# Minibinder design against a CheW-like domain-containing protein from Rhodospirillales

Target sequence: MNQTHDLAAVEPTLELVTMSLGEHAFGVAVKHVHDILGPQQVAAVPLTSEAVLGSINLRGRIVTVLDLAVVLGLKRVTEADRALNVVIADDKELYALMVDNVGEVMTLPCSTLEPLPPTFPAGWRAISNGIFKLPDHLLLTLEPDRILAVIKAQSGKQA

Starting binder sequence: GEEEEEDEDEEEEILREFREAARSLGLSEEKEERVERLLDRLKQTHDPELRKLLRIRLRLLITKLRRRADDSERRRRRRRRFRARRRRRRRD

Predicted complex (target, then binder):
Amino acid sequence: MNQTHDLAAVEPTLELVTMSLGEHAFGVAVKHVHDILGPQQVAAVPLTSEAVLGSINLRGRIVTVLDLAVVLGLKRVTEADRALNVVIADDKELYALMVDNVGEVMTLPCSTLEPLPPTFPAGWRAISNGIFKLPDHLLLTLEPDRILAVIKAQSGKQA
Amino acid sequence: GEEEEEDEDEEEEILREFREAARSLGLSEEKEERVERLLDRLKQTHDPELRKLLRIRLRLLITKLRRRADDSERRRRRRRRFRARRRRRRRD
């Protein structure tokens, strides 16, 4: 038991579910994650944003499925029948982020969260609260309420 | 109350789902032990935040294992269809 270095106050941390689109890595706080699902058969919905793939029924609740790649202007590498789904809860709403792969839960110090540089695309800055610089890559945070706001704005324009 | 009863029912369903998933995947002894250890910890843990964390870790683990199993089954089905087409062509 190494207790000789426990002299500082406990540093706040954030637990993140990690996920990926190609080589790009993203994280959502565990407190917002409702479930992790395999590939889903998605019921199409009319007159919505291009990012909205449709809906699924998760134990009686309707969950809107979002193509995160479309939201970010990226290309999904995995075919839809193999893609995975991270179900996010934001207050009263459930939606699923369809992604190429999922990772693990990471625990990171809140103090190491950095703002997105202004050179990042506006679409990324609109839905993220920052990045973590990891040894081999960047981890972009995703904010559920911001993602929903973008989707609602896009749906309203098409209506 | 009714809220506690619904939480307990959902939890039991989740535990059943995890066990069924692990059995259906035909996991190695090492991976089966890992899943069972997490399930045991989930059942013994009363802190809601820690229970949520453990549940999400289980979901991540099972989902990735199912994807690997499905990929393997797809490869086997493709090989069977390929061999069947070759046998049919030779007979025709």

All structures and binding effects here were predicted, not measured, and could be mistaken.

Design 1. R67E/R74Y changed helix 3 of the starting binder, the initial reference. R67 had hydrogen-bonded to target T78, D100 and N101 and touched L84, while R74 formed a salt bridge with target D81. With these mutations, the binder was predicted to hold the target less firmly. E67 only grazed target R82 and L84, and Y74 found no lasting partner, so lost polar contacts probably explained the drop.

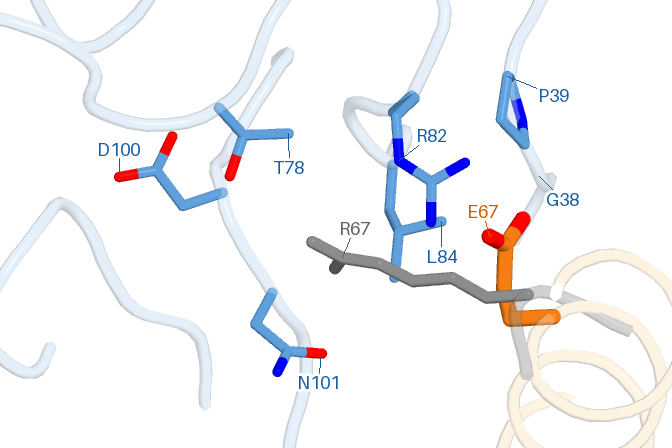
R67E near target T78, R82, L84, D100 and N101, with the old side chain gray, the new one orange and target residues blue. Here and below, any dashes link polar atoms that lie close in one sampled model; the text follows the consensus of the predictions, so the two can differ.

Design 2. K52I/K64E replaced two helix 3 lysines. K52 had touched target V30 and hydrogen-bonded to the K31 and V33 backbone, while K64 bonded to the target G103 backbone and paired with E104. The mutations pushed predicted binding sharply downward. No reliable bound arrangement emerged. Isoleucine's side chain cannot hydrogen-bond, and glutamate might have repelled target E104.

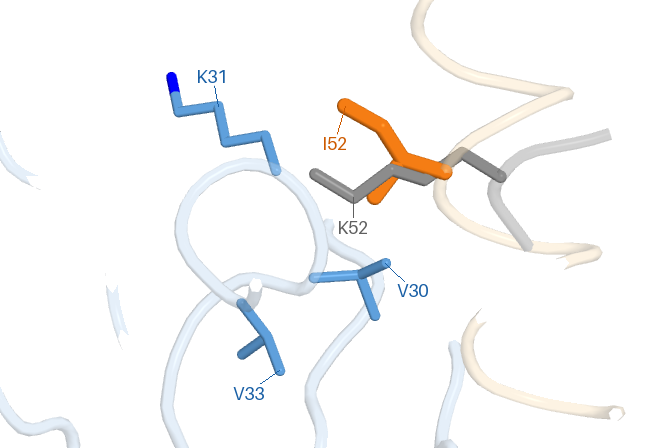
K52I beside target V30, K31 and V33.

Design 3. K52H/K64H replaced the same backbone-binding lysines. Carrying these mutations, the binder formed a stronger modelled interaction than the reference did. H52 hydrogen-bonded to the backbone of target V30 and V33, and H64 to that of G103, while binder D70 gained a salt bridge to target R82. Histidine plausibly suited these sites by combining hydrogen bonding with a ring to rest against valines. This became the reference.

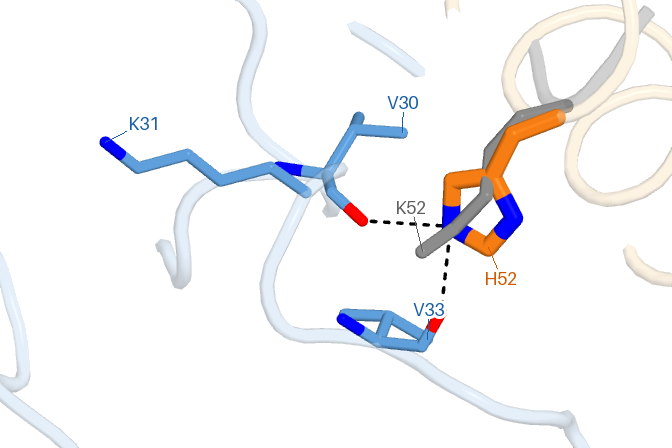
K52H beside target V30, K31 and V33.

Design 4. R67H/R74V removed two helix 3 arginines that lay against target R82. R67 had also bonded to its backbone, and R74 paired with target D81. The variant's predicted affinity sank below the reference. H67 touched target L84, V74 merely brushed R82, and binder D70 lost its salt bridge. The missing polar contacts may have outweighed any relief of charge repulsion.

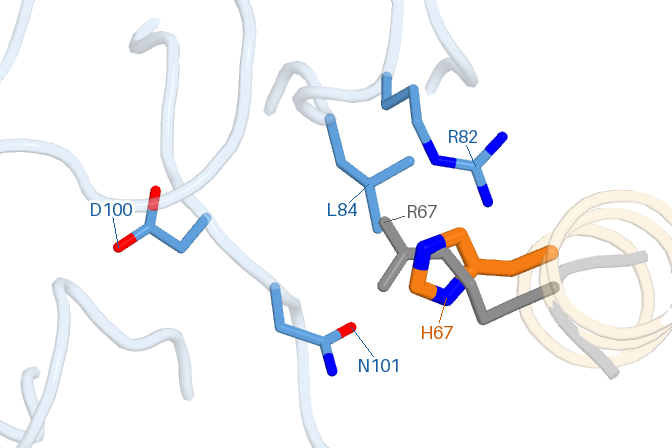
R67H near target R82, L84, D100 and N101.

Design 5. L53I/L60R altered two helix 3 leucines. L53 had rested against target V30 and V105, and L60 against V17, I36, V102 and E104. The model indicated severely impaired binding. The binder shifted, leaving I53 against target E15. R60 gained a salt bridge to target E104 but left V17 and I36, suggesting that a charge pair could not replace the nonpolar fit.

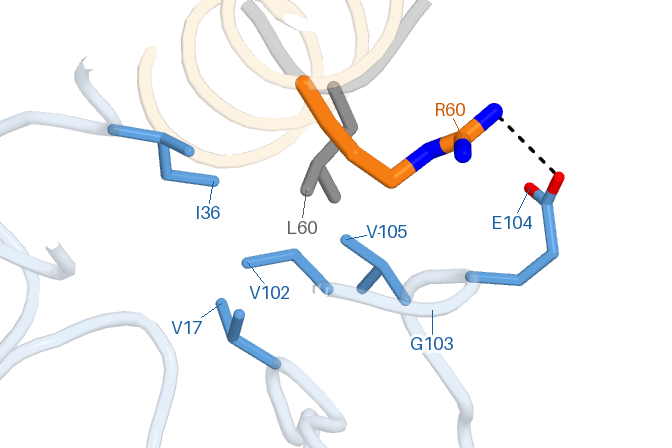
L60R among target V17, I36, V102 and E104.

Design 6. In I56D/T63V, both on helix 3, I56 had contacted target V30 and V33, and T63 had contacted I36 and L84. With these mutations, the binder was expected to hold the target far less firmly. The complex could not be modelled with confidence. Burying aspartate against valines is usually costly, although its effect was not separated from that of T63V.

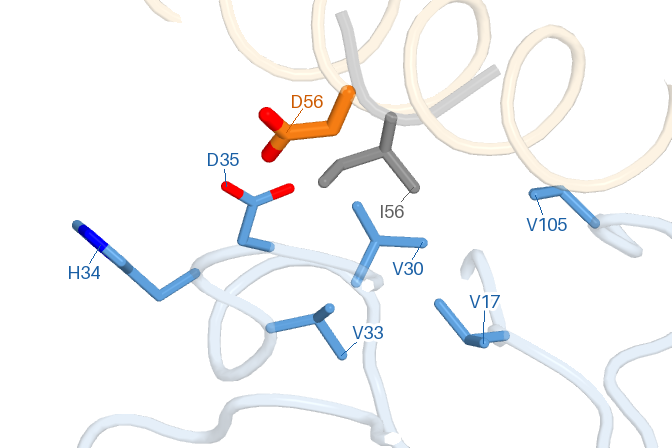
I56D near target V17, V30, V33 and V105.

Design 7. F18L/R67Q combined a helix 1 position that had no persistent target contact with the helix 3 arginine lying against target R82. The pair pushed predicted binding upward. Q67 hydrogen-bonded to target N101, and L18 stayed out of the interface. Binder E10, on helix 1, gained a hydrogen bond to target H34 and salt bridges to target R59 and R61, although binder D70 lost its bridge. Glutamine may have helped by bonding without placing a positive charge beside target R82, but F18L could also have contributed. This became the reference.

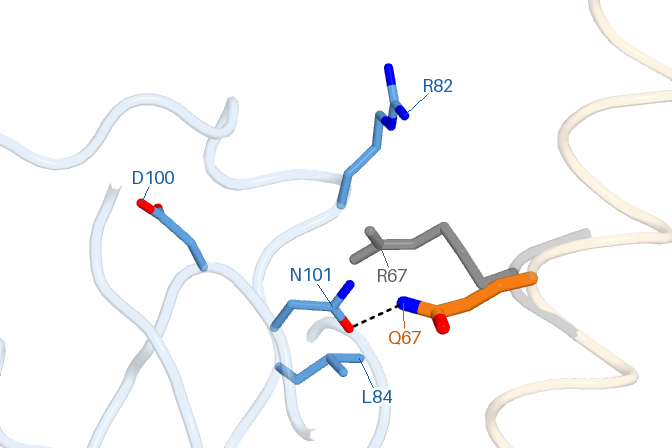
R67Q near target R82, L84, D100 and N101.

Design 8. R57Y/R59K changed helix 3, where R57 had touched target V105. Binder R59 had formed a salt bridge with target D35, and both touched I36 and bonded to its backbone. Carrying these mutations, the binder formed a much weaker predicted interaction than the reference did. K59 kept the bridge but lost I36, Y57 only skimmed target E104, and binder E10 lost its bridge to target R61. Reduced contact with target I36 and V105 was a plausible cause.

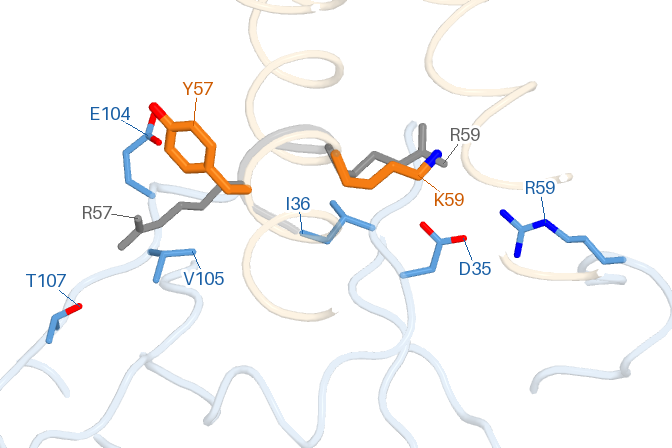
R59K and R57Y near target D35, I36, E104 and V105.

Design 9. E3D/L53Y altered E3 on helix 1, which had paired with target K92, and L53 on helix 3, which had touched target V30 and V105. The variant's predicted affinity stayed about level with the reference, which was kept. D3 lost the salt bridge, and Y53 lay against target E15 and V105. The bridge seemed dispensable, and position 53 apparently had room for a ring.

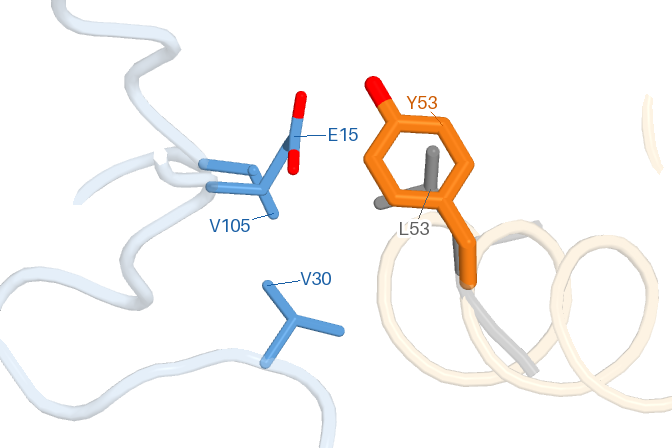
L53Y beside target E15, V30 and V105.

Design 10. R59Q/R74H replaced the helix 3 arginines that had engaged target D35 and I36 (position 59) and target R82 (position 74). The model indicated essentially unaltered binding, and the reference stood. Q59 hydrogen-bonded to target D35 and still touched I36, while H74 hydrogen-bonded to target R82. Neither position appeared to require a positive charge when polar contacts remained.

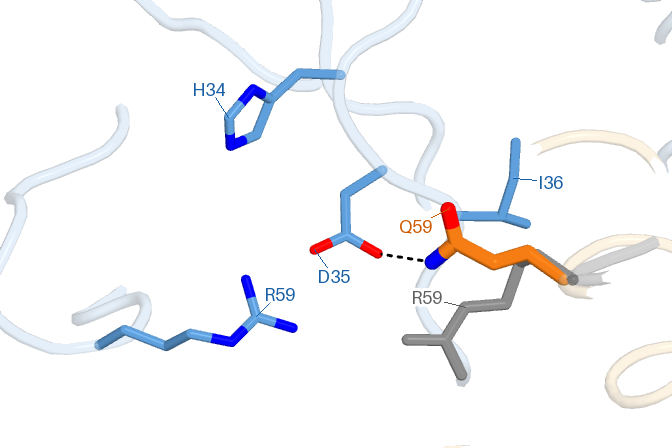
R59Q near target H34, D35, I36 and R59.

Design 11. L60V/T63V changed helix 3, where L60 had contacted target I36, V102 and E104, and T63 had contacted L84. With these mutations, the modelled binder held the target less firmly. V63 gained target I36 and L37, but V60 lost E104, and binder E10 lost its polar contacts. Valine may have been too short at position 60, and it favors helices less than leucine does.

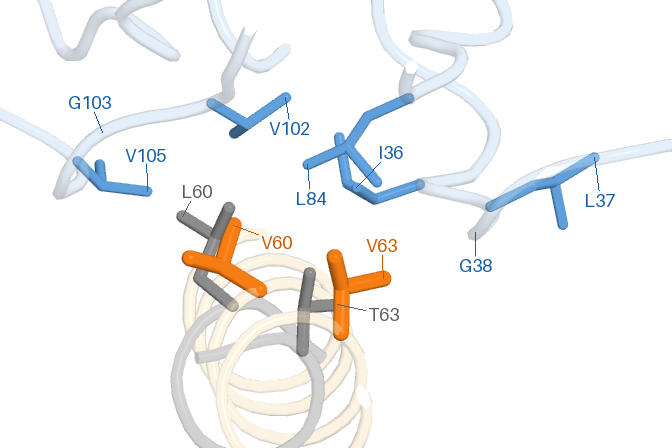
L60V and T63V near target I36, L37, L84 and V102.

Design 12. R59L/T63V replaced the helix 3 residues that had bonded to target D35 and I36 (position 59) and touched target L84 (position 63). The mutations pushed computed binding downward. V63 touched target I36 and L84, while L59 sat against D35 without bonding to it. Leaving that carboxylate beside a nonpolar side chain probably hurt, though T63V may have shared the blame.

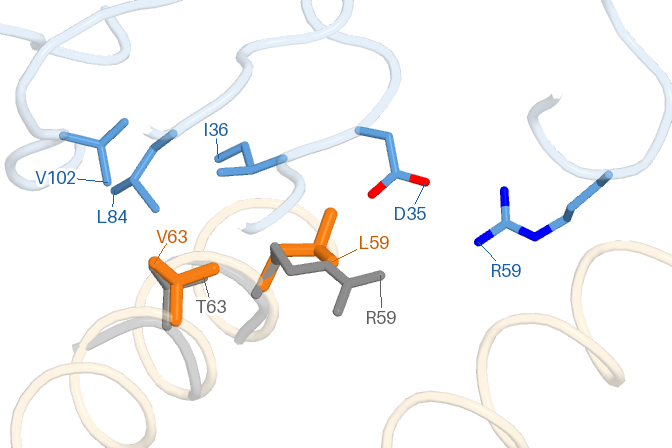
R59L and T63V near target D35, I36 and L84.

Design 13. I14T/L60V shortened I14 on helix 1, which had leaned against target R59, and L60 on helix 3, which had met target I36, V102 and E104. Carrying these mutations, the binder formed a weaker predicted interaction than the reference did. T14 lost contact, V60 only grazed the target, and binder E10 again lost its polar contacts. A new hydrogen bond from binder R57 to target T107 apparently could not offset the looser fit.

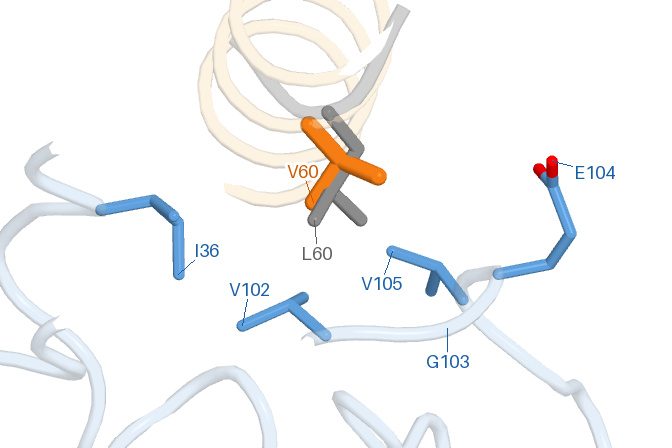
L60V near target I36, V102, E104 and V105.

Design 14. E17H/L60Q changed E17 on helix 1, which had paired with target R59 while lying near the like-charged D35, and L60, which had covered target I36 and V102. The variant's predicted affinity sank far below the reference. No dependable binding mode was found. A polar amide on the nonpolar patch, the removal of the salt bridge, or both could have been responsible.

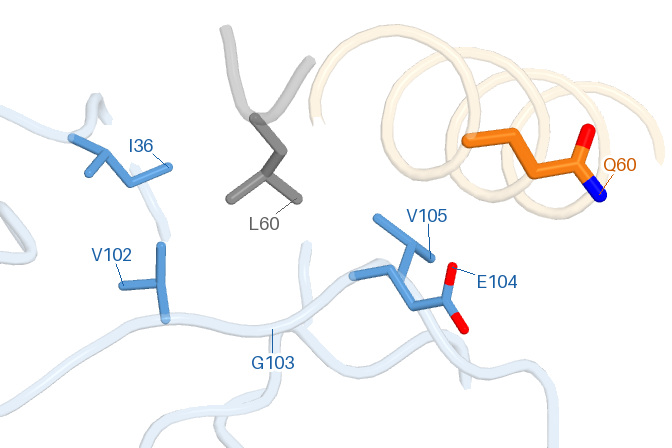
L60Q near target I36, V102 and E104, with the variant laid onto the earlier design's pose.

Design 15. E17V/L53A replaced E17 on helix 1, a salt-bridge partner of target R59, and L53 on helix 3, which had touched target V30 and V105. The model indicated greatly impaired binding. V17 made no sustained contact, A53 scarcely reached target E15 and V30, and binder E10 lost its polar contacts. Alanine was probably too small, and helix 1 appeared to lose its grip as well.

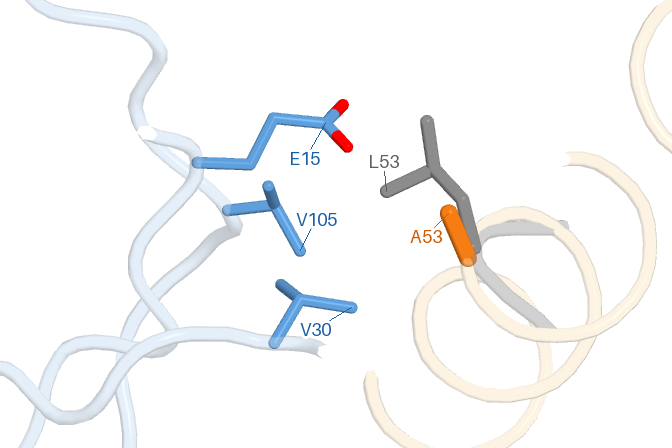
L53A beside target E15, V30 and V105.

Design 7 was the best overall, carrying F18L/K52H/K64H/R67Q. It was predicted to bind better than the starting binder, with a confidently modelled interface.

Final binder sequence: GEEEEEDEDEEEEILRELREAARSLGLSEEKEERVERLLDRLKQTHDPELRHLLRIRLRLLITHLRQRADDSERRRRRRRRFRARRRRRRRD

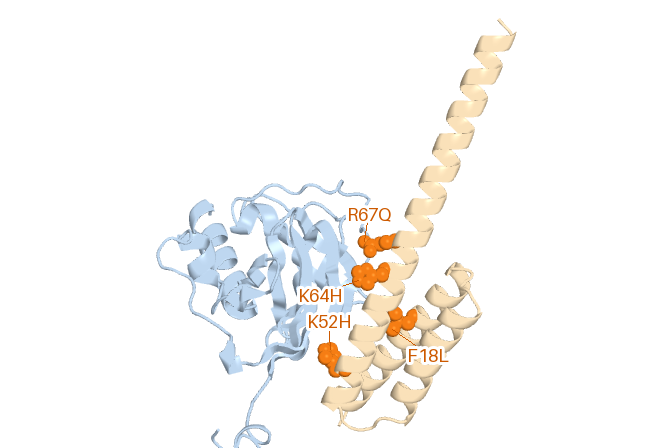
The final complex, with the target pale blue, the binder pale orange and side chains that differ from the start shown as orange spheres.

Because mutations came in pairs, preferences at single positions remained inferences. The predictions favored a nonpolar center on binder helix 3: I56 against target V30, V33 and I36, L60 against target I36 and V102, and leucine or tyrosine at 53 reaching target V105. Around it, they favored hydrogen-bonding side chains: histidines at 52 and 64 for the target backbone, glutamine at 67 for target N101, arginine or glutamine at 59 for target D35 and I36, and arginine or histidine at 74 beside target R82. On helix 1, they supported keeping E10, I14 and E17 against target R59, with E10 also reaching target H34 and R61.

The predictions argued against charged or polar residues at binder positions 56 and 60, smaller ones at 53 and 60, and purely nonpolar ones at 52, 59 and 74. Every design containing T63V or replacing L60 fared worse.